Mutations in an antibody Fv modelled against ribosomal protein uL14

The target was large ribosomal subunit protein uL14 from Rickettsia bellii: MIQMQSILEVADNSGAKKVMCIKVLGGSHHMVAKLGDVIVVSIKEAIPGGKVKKGDVYKGVIVRTKTGVVRADGSTIKFDKNALVLLNKQDEPIGTRVFGPVTRELRAKKYVRIMSLAEEVL

The starting Fv, numbered sequentially along each chain, was: VH: QVQLVQSGAEVKKPGASVKVSCKASGYTFTRFNIHWVRQAPGQGLEWIGYIIPRNGRTYYNQKFKNRVTMTRDTSTSTAYMELSRLRSEDTAVYYCAREGEYPSLLNSGFDIWGQGTTLTVSS VL: DIQMTQSPSSLSASVGDRVTITCKASQSLNKGDKNSLNWYQQKPGKAPKLLIYAASKLQSGVPSRFSGSGSGTDFTLTISPVQAEDFATYYCQQDGPTSSTFGAGTKLELK

Modelled complex:
């Protein structure tokens, strides 16, 4: 589960490697973020010379979670690690590629661009 | 020419709602965010929130979160702000403003503003 | 939330003067190309006009006598030399990914 201070891996080629959740959006009762939710993060690890640097603050959309997503047929898709894709202020990916699989639930959240950049959509 | 044109002045009683429109022309509406900012008489600027026209997602100043709704119609290139449960303190000029396009990671400020819509809330 | 404190609240100047207006953020803003500090001019009855974005970048069509500087928590708008059309109210703004805050404004008046 993803909440304040959770560490996530970055699933894009923005240059960020790890981020920390500093805000879960959605009001005073939103303590936990799930797959497809947007959170505010700070960059904890980044490659030198990339598009982002350590300490910077961005929005990100959660693309993989350990707890997963439950589908209408009762099946669950889970991942080994929590991961997100960094977004600019227009909710577009900062990077040009998305590493690893994402889920089709992102279409319902209108992140079709992220799905098109991903290696696999489950 | 790039412009934002807002709906006309409104007079409302406390407890009512108001919906202000902001019609964009001269540019691709879905490429730029729309912010709403108000200014009470003799006072400074107060940010209310913004909407992303491409997907309809909104971000509100916490002060207004329970009373404001921002929407848009991409077919008419028009943004809307609705403020409910009006009080006399809501008397102000309400502006829409465009935030610049993001080819980079930076904000580019609010480069185009509507003319403002005066709201008067009085009994 | 980040609070923006402008100073002074008002000042008087003559045409030809050098004027400095300051803006202080309650938390450090990011530096460089990721600074989200903007400056606006507003004349009575008119919408604000963008002057400076990203702390120091001059908006297209704005005269070079306007300049912005600063980083971290402390930011400055400088007008040099002041012209007759510059008597107005000036606002700083911090603009973040999910929220934004304006300073209270600084009124520049003709002495």

All structures were computed, not measured, as was each verdict on whether a mutation strengthened, weakened or preserved binding.

The first mutant carried light p.Asn30Leu in CDR-L1, where the asparagine grazed target Gly55 and Asp56. It was predicted to bind slightly more tightly and became the parent, the design on which further mutations were made. The leucine had no lasting target contact, so local interactions did not explain the gain.

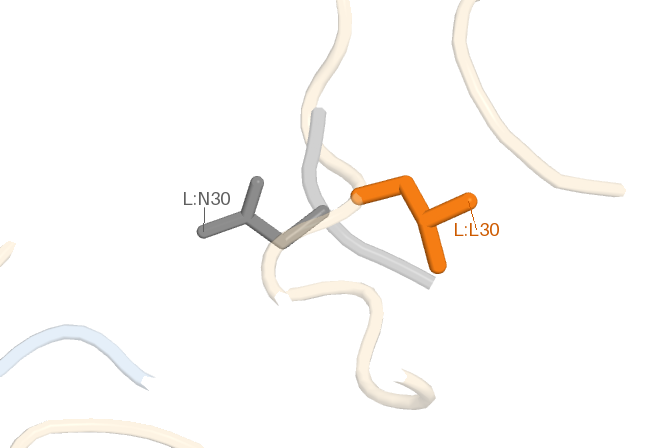
Light p.Asn30Leu, old side chain gray and new orange, with no target residue (blue in close-ups) near enough to be drawn. In every panel, a dashed line is a polar contact in that particular model; a bond that most other predictions lack is treated as absent in the text.

Light p.Asp33Tyr replaced a CDR-L1 aspartate that brushed target Lys53 and Asp56. Predicted binding was about the same, and the parent was kept. The tyrosine hydrogen-bonded to the backbone of target Leu87 and lay against Asn88 and Lys89, but heavy Arg54 and Arg57 lost hydrogen bonds, possibly cancelling the benefit.

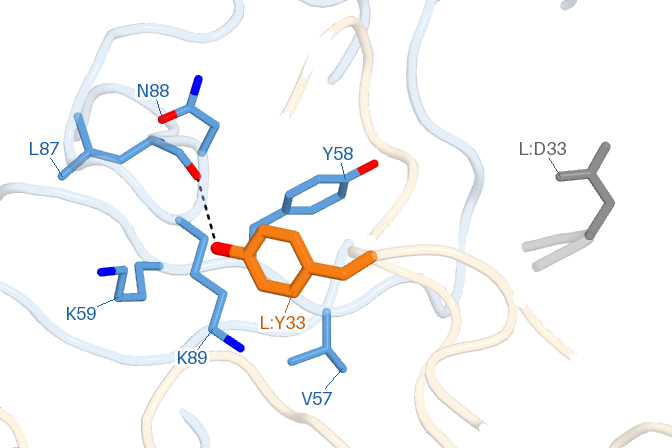
Light p.Asp33Tyr with target Leu87, Asn88 and Lys89.

The next mutant combined light p.Asp33Arg, p.Lys57Ser and p.Thr98Glu. Of the old residues, only Thr98 in CDR-L3 had a firm contact, with target Leu25. Modelled binding hardly changed, and the parent stayed. The Fv shifted, with light Arg33 forming a salt bridge to target Asp56 and light Glu98 another to target Lys23, while light Ser57 remained unengaged. Repulsion between light Arg33 and target Lys53, and a lost bridge from heavy Arg54 to target Glu92, may have offset these gains.

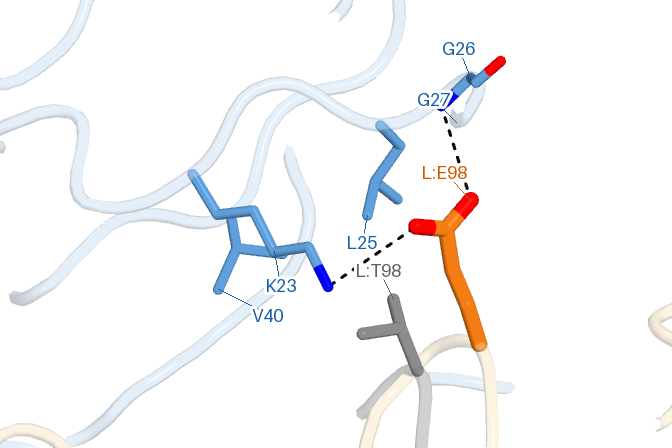
Light p.Thr98Glu with target Lys23, Leu25 and Gly26.

Heavy p.Asn55Thr and p.Arg57Thr in CDR-H2 were joined by light p.Lys34Tyr, at a position without stable contact. Heavy Asn55 had hydrogen-bonded to target Asp91, while heavy Arg57 formed a salt bridge with it and also bonded to target Lys109 and Tyr111. The mutant was predicted to bind far more weakly and was discarded. It could not be placed reliably on the target. Loss of the arginine's network was a plausible cause, though not an isolated one.

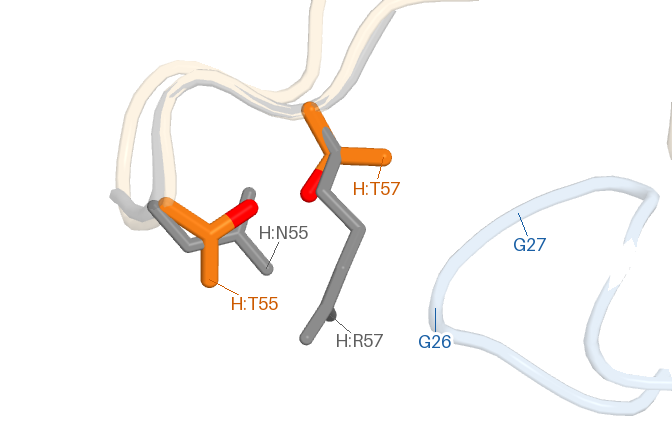
Heavy p.Arg57Thr and p.Asn55Thr, the parent overlaid on the mutant, with target Gly26 and Gly27.

Heavy p.Arg54Ala was paired with light p.Pro97Gln. The arginine had formed a salt bridge with target Glu92 and bonded to the backbone of Gln90 and Asp91, and the proline rested on target Lys59. The pair was predicted to bind more weakly and was dropped. The alanine had no stable contact and the glutamine only marginal ones, so either loss could have been responsible.

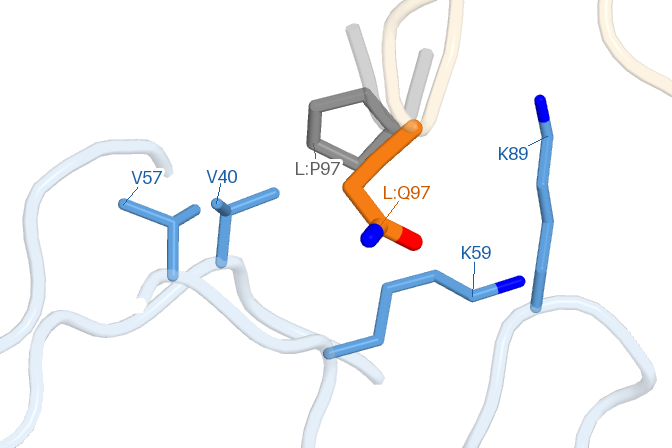
Light p.Pro97Gln with target Val57, Lys59 and Lys89.

Light p.Asp33Arg and p.Thr98Glu, beside target Asp56 and Leu25 respectively, returned with heavy p.Tyr102Ala, which removed an unengaged CDR-H3 ring. Predicted to bind more tightly, this mutant became the parent. Light Arg33 paired with target Asp56 and bonded to the backbone of Lys54 and Gly55, and light Glu98 bonded to the backbone of target Gly26. The alanine made no stable contact, but heavy Leu105 now met target Val40 and Val57. Removing the ring may have let CDR-H3 settle, although that mutation was never tested alone.

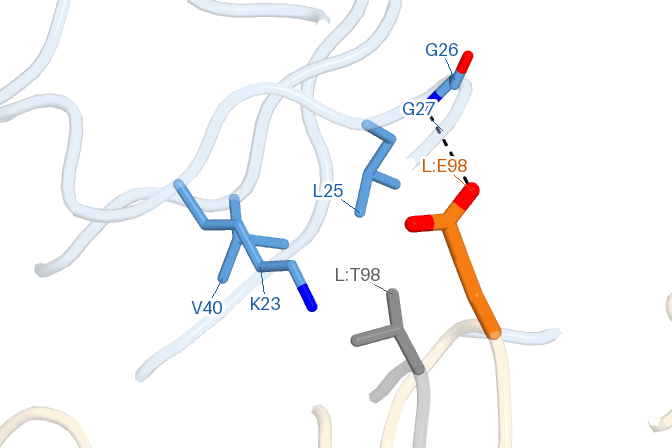
Light p.Thr98Glu with target Lys23, Leu25, Gly26 and Val40.

Heavy p.Asn33Ser, p.Ile52Arg and p.Asn55Arg altered residues that touched the target's Lys89 backbone, Gln90 and Asp91, respectively. Far weaker binding was predicted, and the parent was retained. No dependable binding arrangement emerged. Two long, positive side chains may have crowded an already arginine-rich CDR-H2, or the serine may have been too short to keep the backbone hydrogen bond.

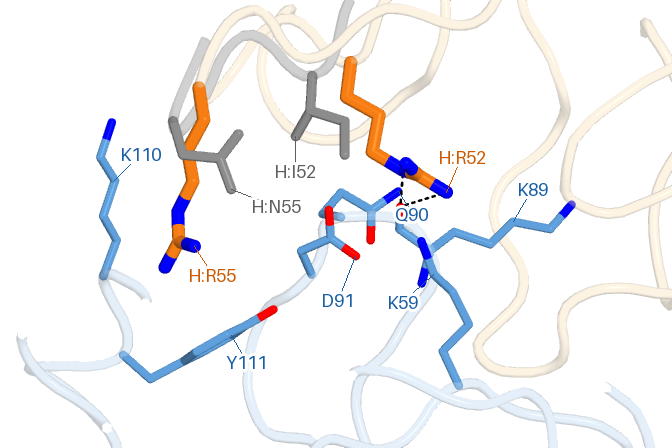
Heavy p.Ile52Arg and p.Asn55Arg with target Lys89, Gln90, Asp91 and Lys110.

Light p.Lys31Leu changed a CDR-L1 lysine lying against target Ile22. The mutant was predicted to bind slightly more tightly and was carried forward. The leucine reached both Ile22 and Val57 of the target, a nonpolar pair that probably suited it better than a charged residue.

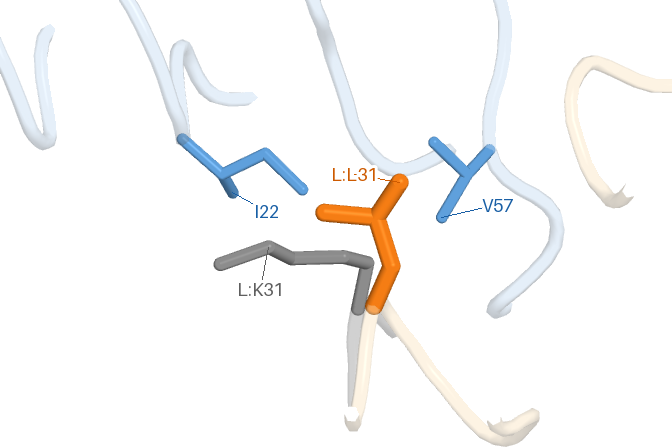
Light p.Lys31Leu with target Ile22 and Val57.

Heavy p.Ser104Trp and p.Ser108Tyr were combined with light p.Pro97Gln. The first serine had leaned on target Tyr58, the second skimmed target Lys89, and the proline sat against target Lys23, Leu25 and Val40. This mutant was predicted to bind much more weakly and was set aside. The tryptophan and glutamine made only glancing contacts, and the tyrosine none that persisted. Added bulk in CDR-H3 or loss of the rigid proline may have spoiled the fit.

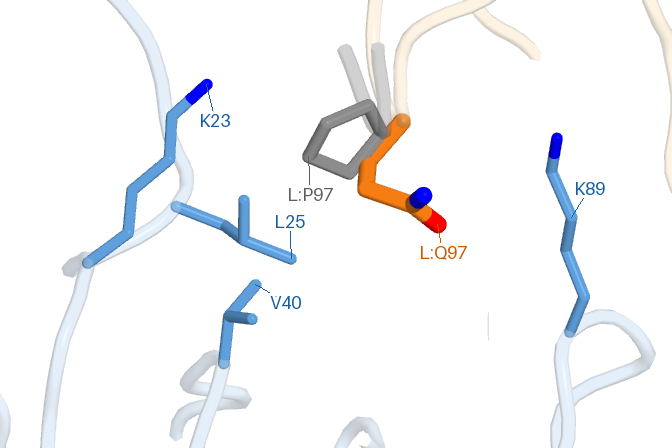
Light p.Pro97Gln with target Lys23, Leu25, Val40 and Lys89.

Light p.Leu31Lys and p.Glu98Thr restored two starting residues. The leucine had touched target Ile22 and Val57, and the glutamate target Leu25 and Gly26. Predicted binding weakened, so the parent stood. The Fv shifted, leaving the lysine with faint contacts and the threonine against target Lys59. Lost nonpolar packing and the missing bond to target Gly26 probably both contributed.

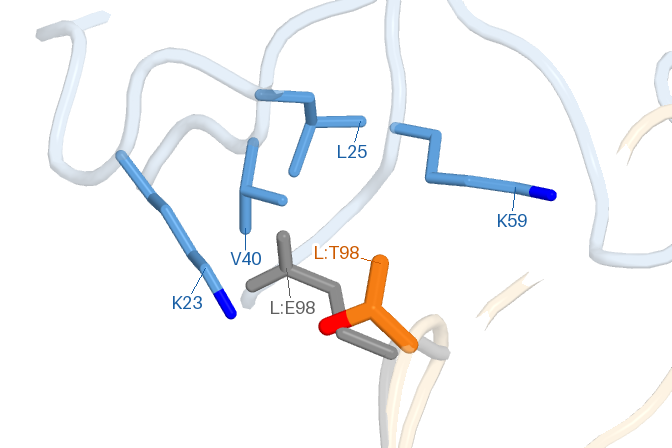
Light p.Glu98Thr with target Lys23, Leu25, Val40 and Lys59.

Heavy p.Phe32Asn replaced a CDR-H1 ring at the fringe of target Gln90. Computed binding was essentially unchanged, and the mutation was not kept. The asparagine was equally peripheral, suggesting that this side chain contributed little.

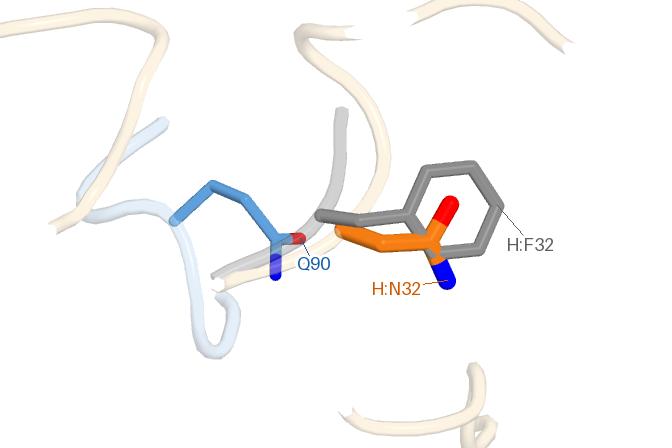
Heavy p.Phe32Asn with target Gln90.

Heavy p.Leu105Asp changed the CDR-H3 leucine that nestled among target Val40, Val57, Tyr58 and Lys59 and shared a backbone hydrogen bond with Val57. The mutant was predicted to bind more weakly and was rejected. The aspartate exchanged those contacts for a bond from its backbone to target Lys89. A short, charged side chain was probably a poor match for this largely nonpolar patch.

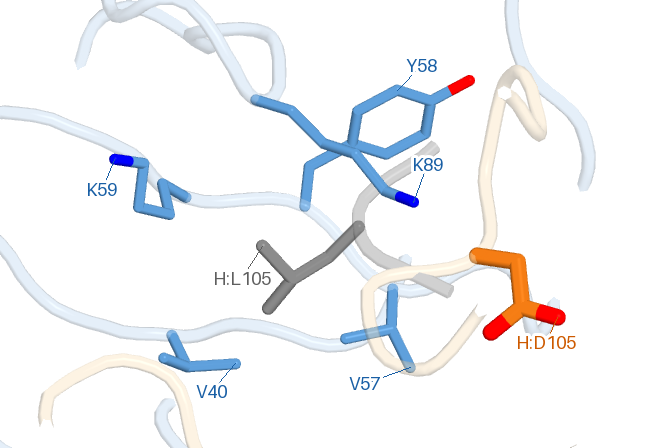
Heavy p.Leu105Asp with target Val40, Val57, Tyr58, Lys59 and Lys89.

Heavy p.Asn33His and p.Ile52Tyr came with light p.Leu31Val. The asparagine had bonded to the backbone of target Lys89, the isoleucine touched target Gln90, and the leucine covered target Ile22 and Val57. Binding was predicted to be far weaker, and the parent remained. The complex was too uncertain for contacts to be assigned. As in the earlier mutant altering heavy Asn33 and Ile52, the fit around target Lys89 and Gln90 may have been disrupted.

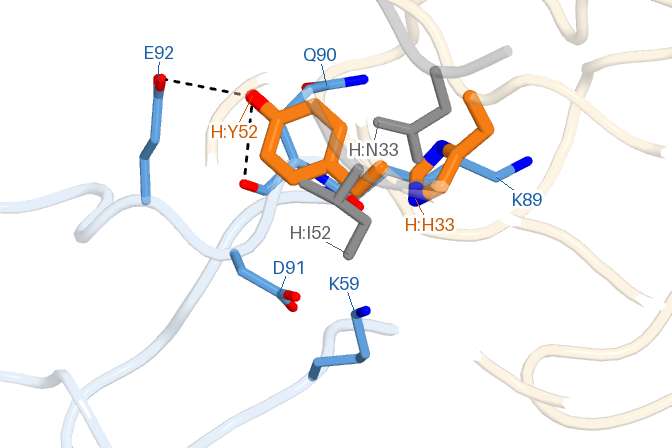
Heavy p.Ile52Tyr and p.Asn33His with target Lys89, Gln90 and Asp91.

Light p.Leu31Glu and p.Glu98Thr again replaced the leucine on target Ile22 and Val57 and the glutamate on target Leu25 and Gly26. The mutant was predicted to bind more weakly and was not adopted. Light Glu31 only skirted target Val57, consistent with that patch disfavoring charge, and the threonine kept target Leu25 but made no bond to Gly26.

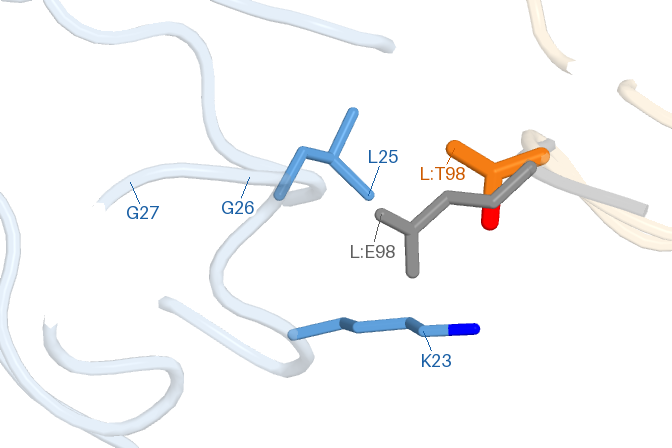
Light p.Glu98Thr with target Lys23, Leu25, Gly26 and Gly27.

Light p.Glu98Thr was then made alone, isolating the residue that touched target Leu25 and Gly26. Weaker binding was again predicted, and the glutamate stayed. The threonine still lay against target Leu25 but lacked the hydrogen bond to the Gly26 backbone, which suggested that the glutamate's longer reach and carboxylate mattered.

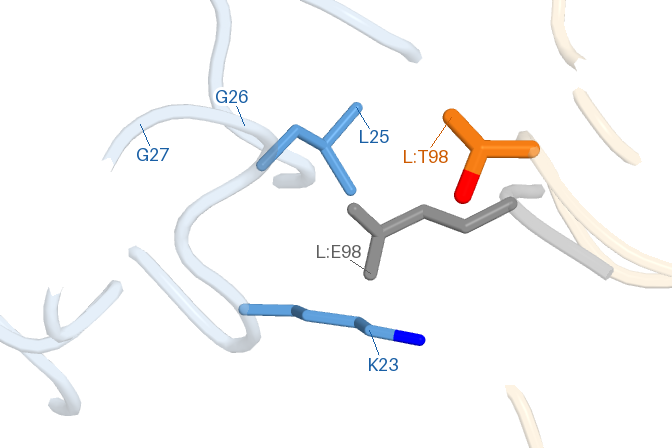
Light p.Glu98Thr beside target Lys23, Leu25 and Gly26.

Heavy p.Arg54Tyr and p.Asn55Thr replaced the arginine paired with target Glu92 and the asparagine bonded to target Asp91. This mutant was predicted to bind more tightly and became the parent. The tyrosine lay across target Asp91 and Glu92, and the threonine kept the hydrogen bond while adding packing. Heavy Arg31 took over the salt bridge to target Glu92. Closer packing with the polar pairing preserved probably explained the gain, though neither mutation could be credited separately.

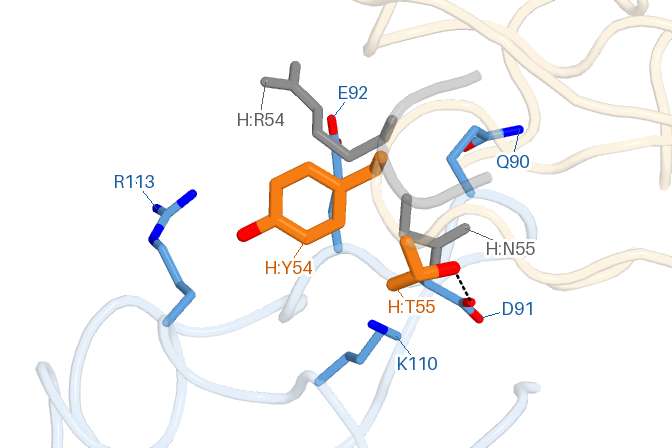
Heavy p.Arg54Tyr and p.Asn55Thr with target Gln90, Asp91 and Glu92.

That last mutant was the best design overall, predicted to bind far more tightly than the start, with moderate confidence in its modelled interface. It carried heavy p.Arg54Tyr, p.Asn55Thr and p.Tyr102Ala, and light p.Asn30Leu, p.Lys31Leu, p.Asp33Arg and p.Thr98Glu.

Its sequence was: VH: QVQLVQSGAEVKKPGASVKVSCKASGYTFTRFNIHWVRQAPGQGLEWIGYIIPYTGRTYYNQKFKNRVTMTRDTSTSTAYMELSRLRSEDTAVYYCAREGEAPSLLNSGFDIWGQGTTLTVSS VL: DIQMTQSPSSLSASVGDRVTITCKASQSLLLGRKNSLNWYQQKPGKAPKLLIYAASKLQSGVPSRFSGSGSGTDFTLTISPVQAEDFATYYCQQDGPESSTFGAGTKLELK

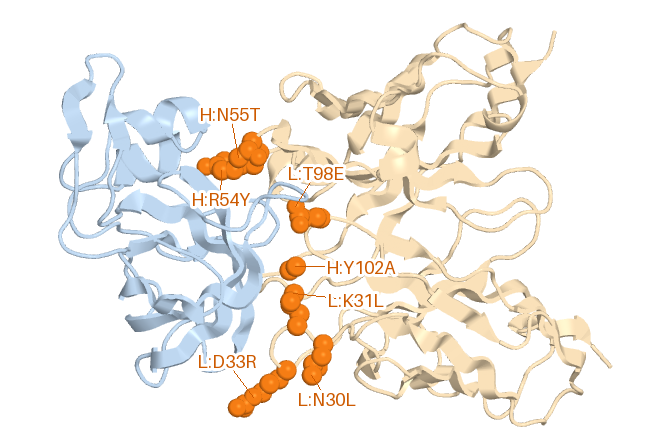
The final complex, target pale blue and Fv pale orange, with side chains that differ from the start as orange spheres.

Overall, the predictions favored a binder that gripped the target's Lys89 to Glu92 loop with complementary charges and close packing. Acidic heavy Glu99 and light Asp95 paired with target Lys89, while heavy Asn33 bonded to its backbone. Basic heavy Arg57 and Arg31 met target Asp91 and Glu92, supported by aliphatic heavy Ile52, aromatic Tyr54 and small, hydrogen-bonding Thr55. They also favored nonpolar residues, heavy Leu105 and light Leu31, on the strand surface around target Val57, and light Pro97 and Glu98 against target Leu25, with the glutamate reaching target Lys23 and Gly26.

The predictions disfavored charge at heavy 105 or light 31, and threonine in place of light Glu98. On the less certain evidence of combined mutations, they also argued against replacing heavy Asn33, Ile52 or Arg57 or light Pro97, trimming heavy 54 to alanine, and putting large rings at heavy 104 and 108.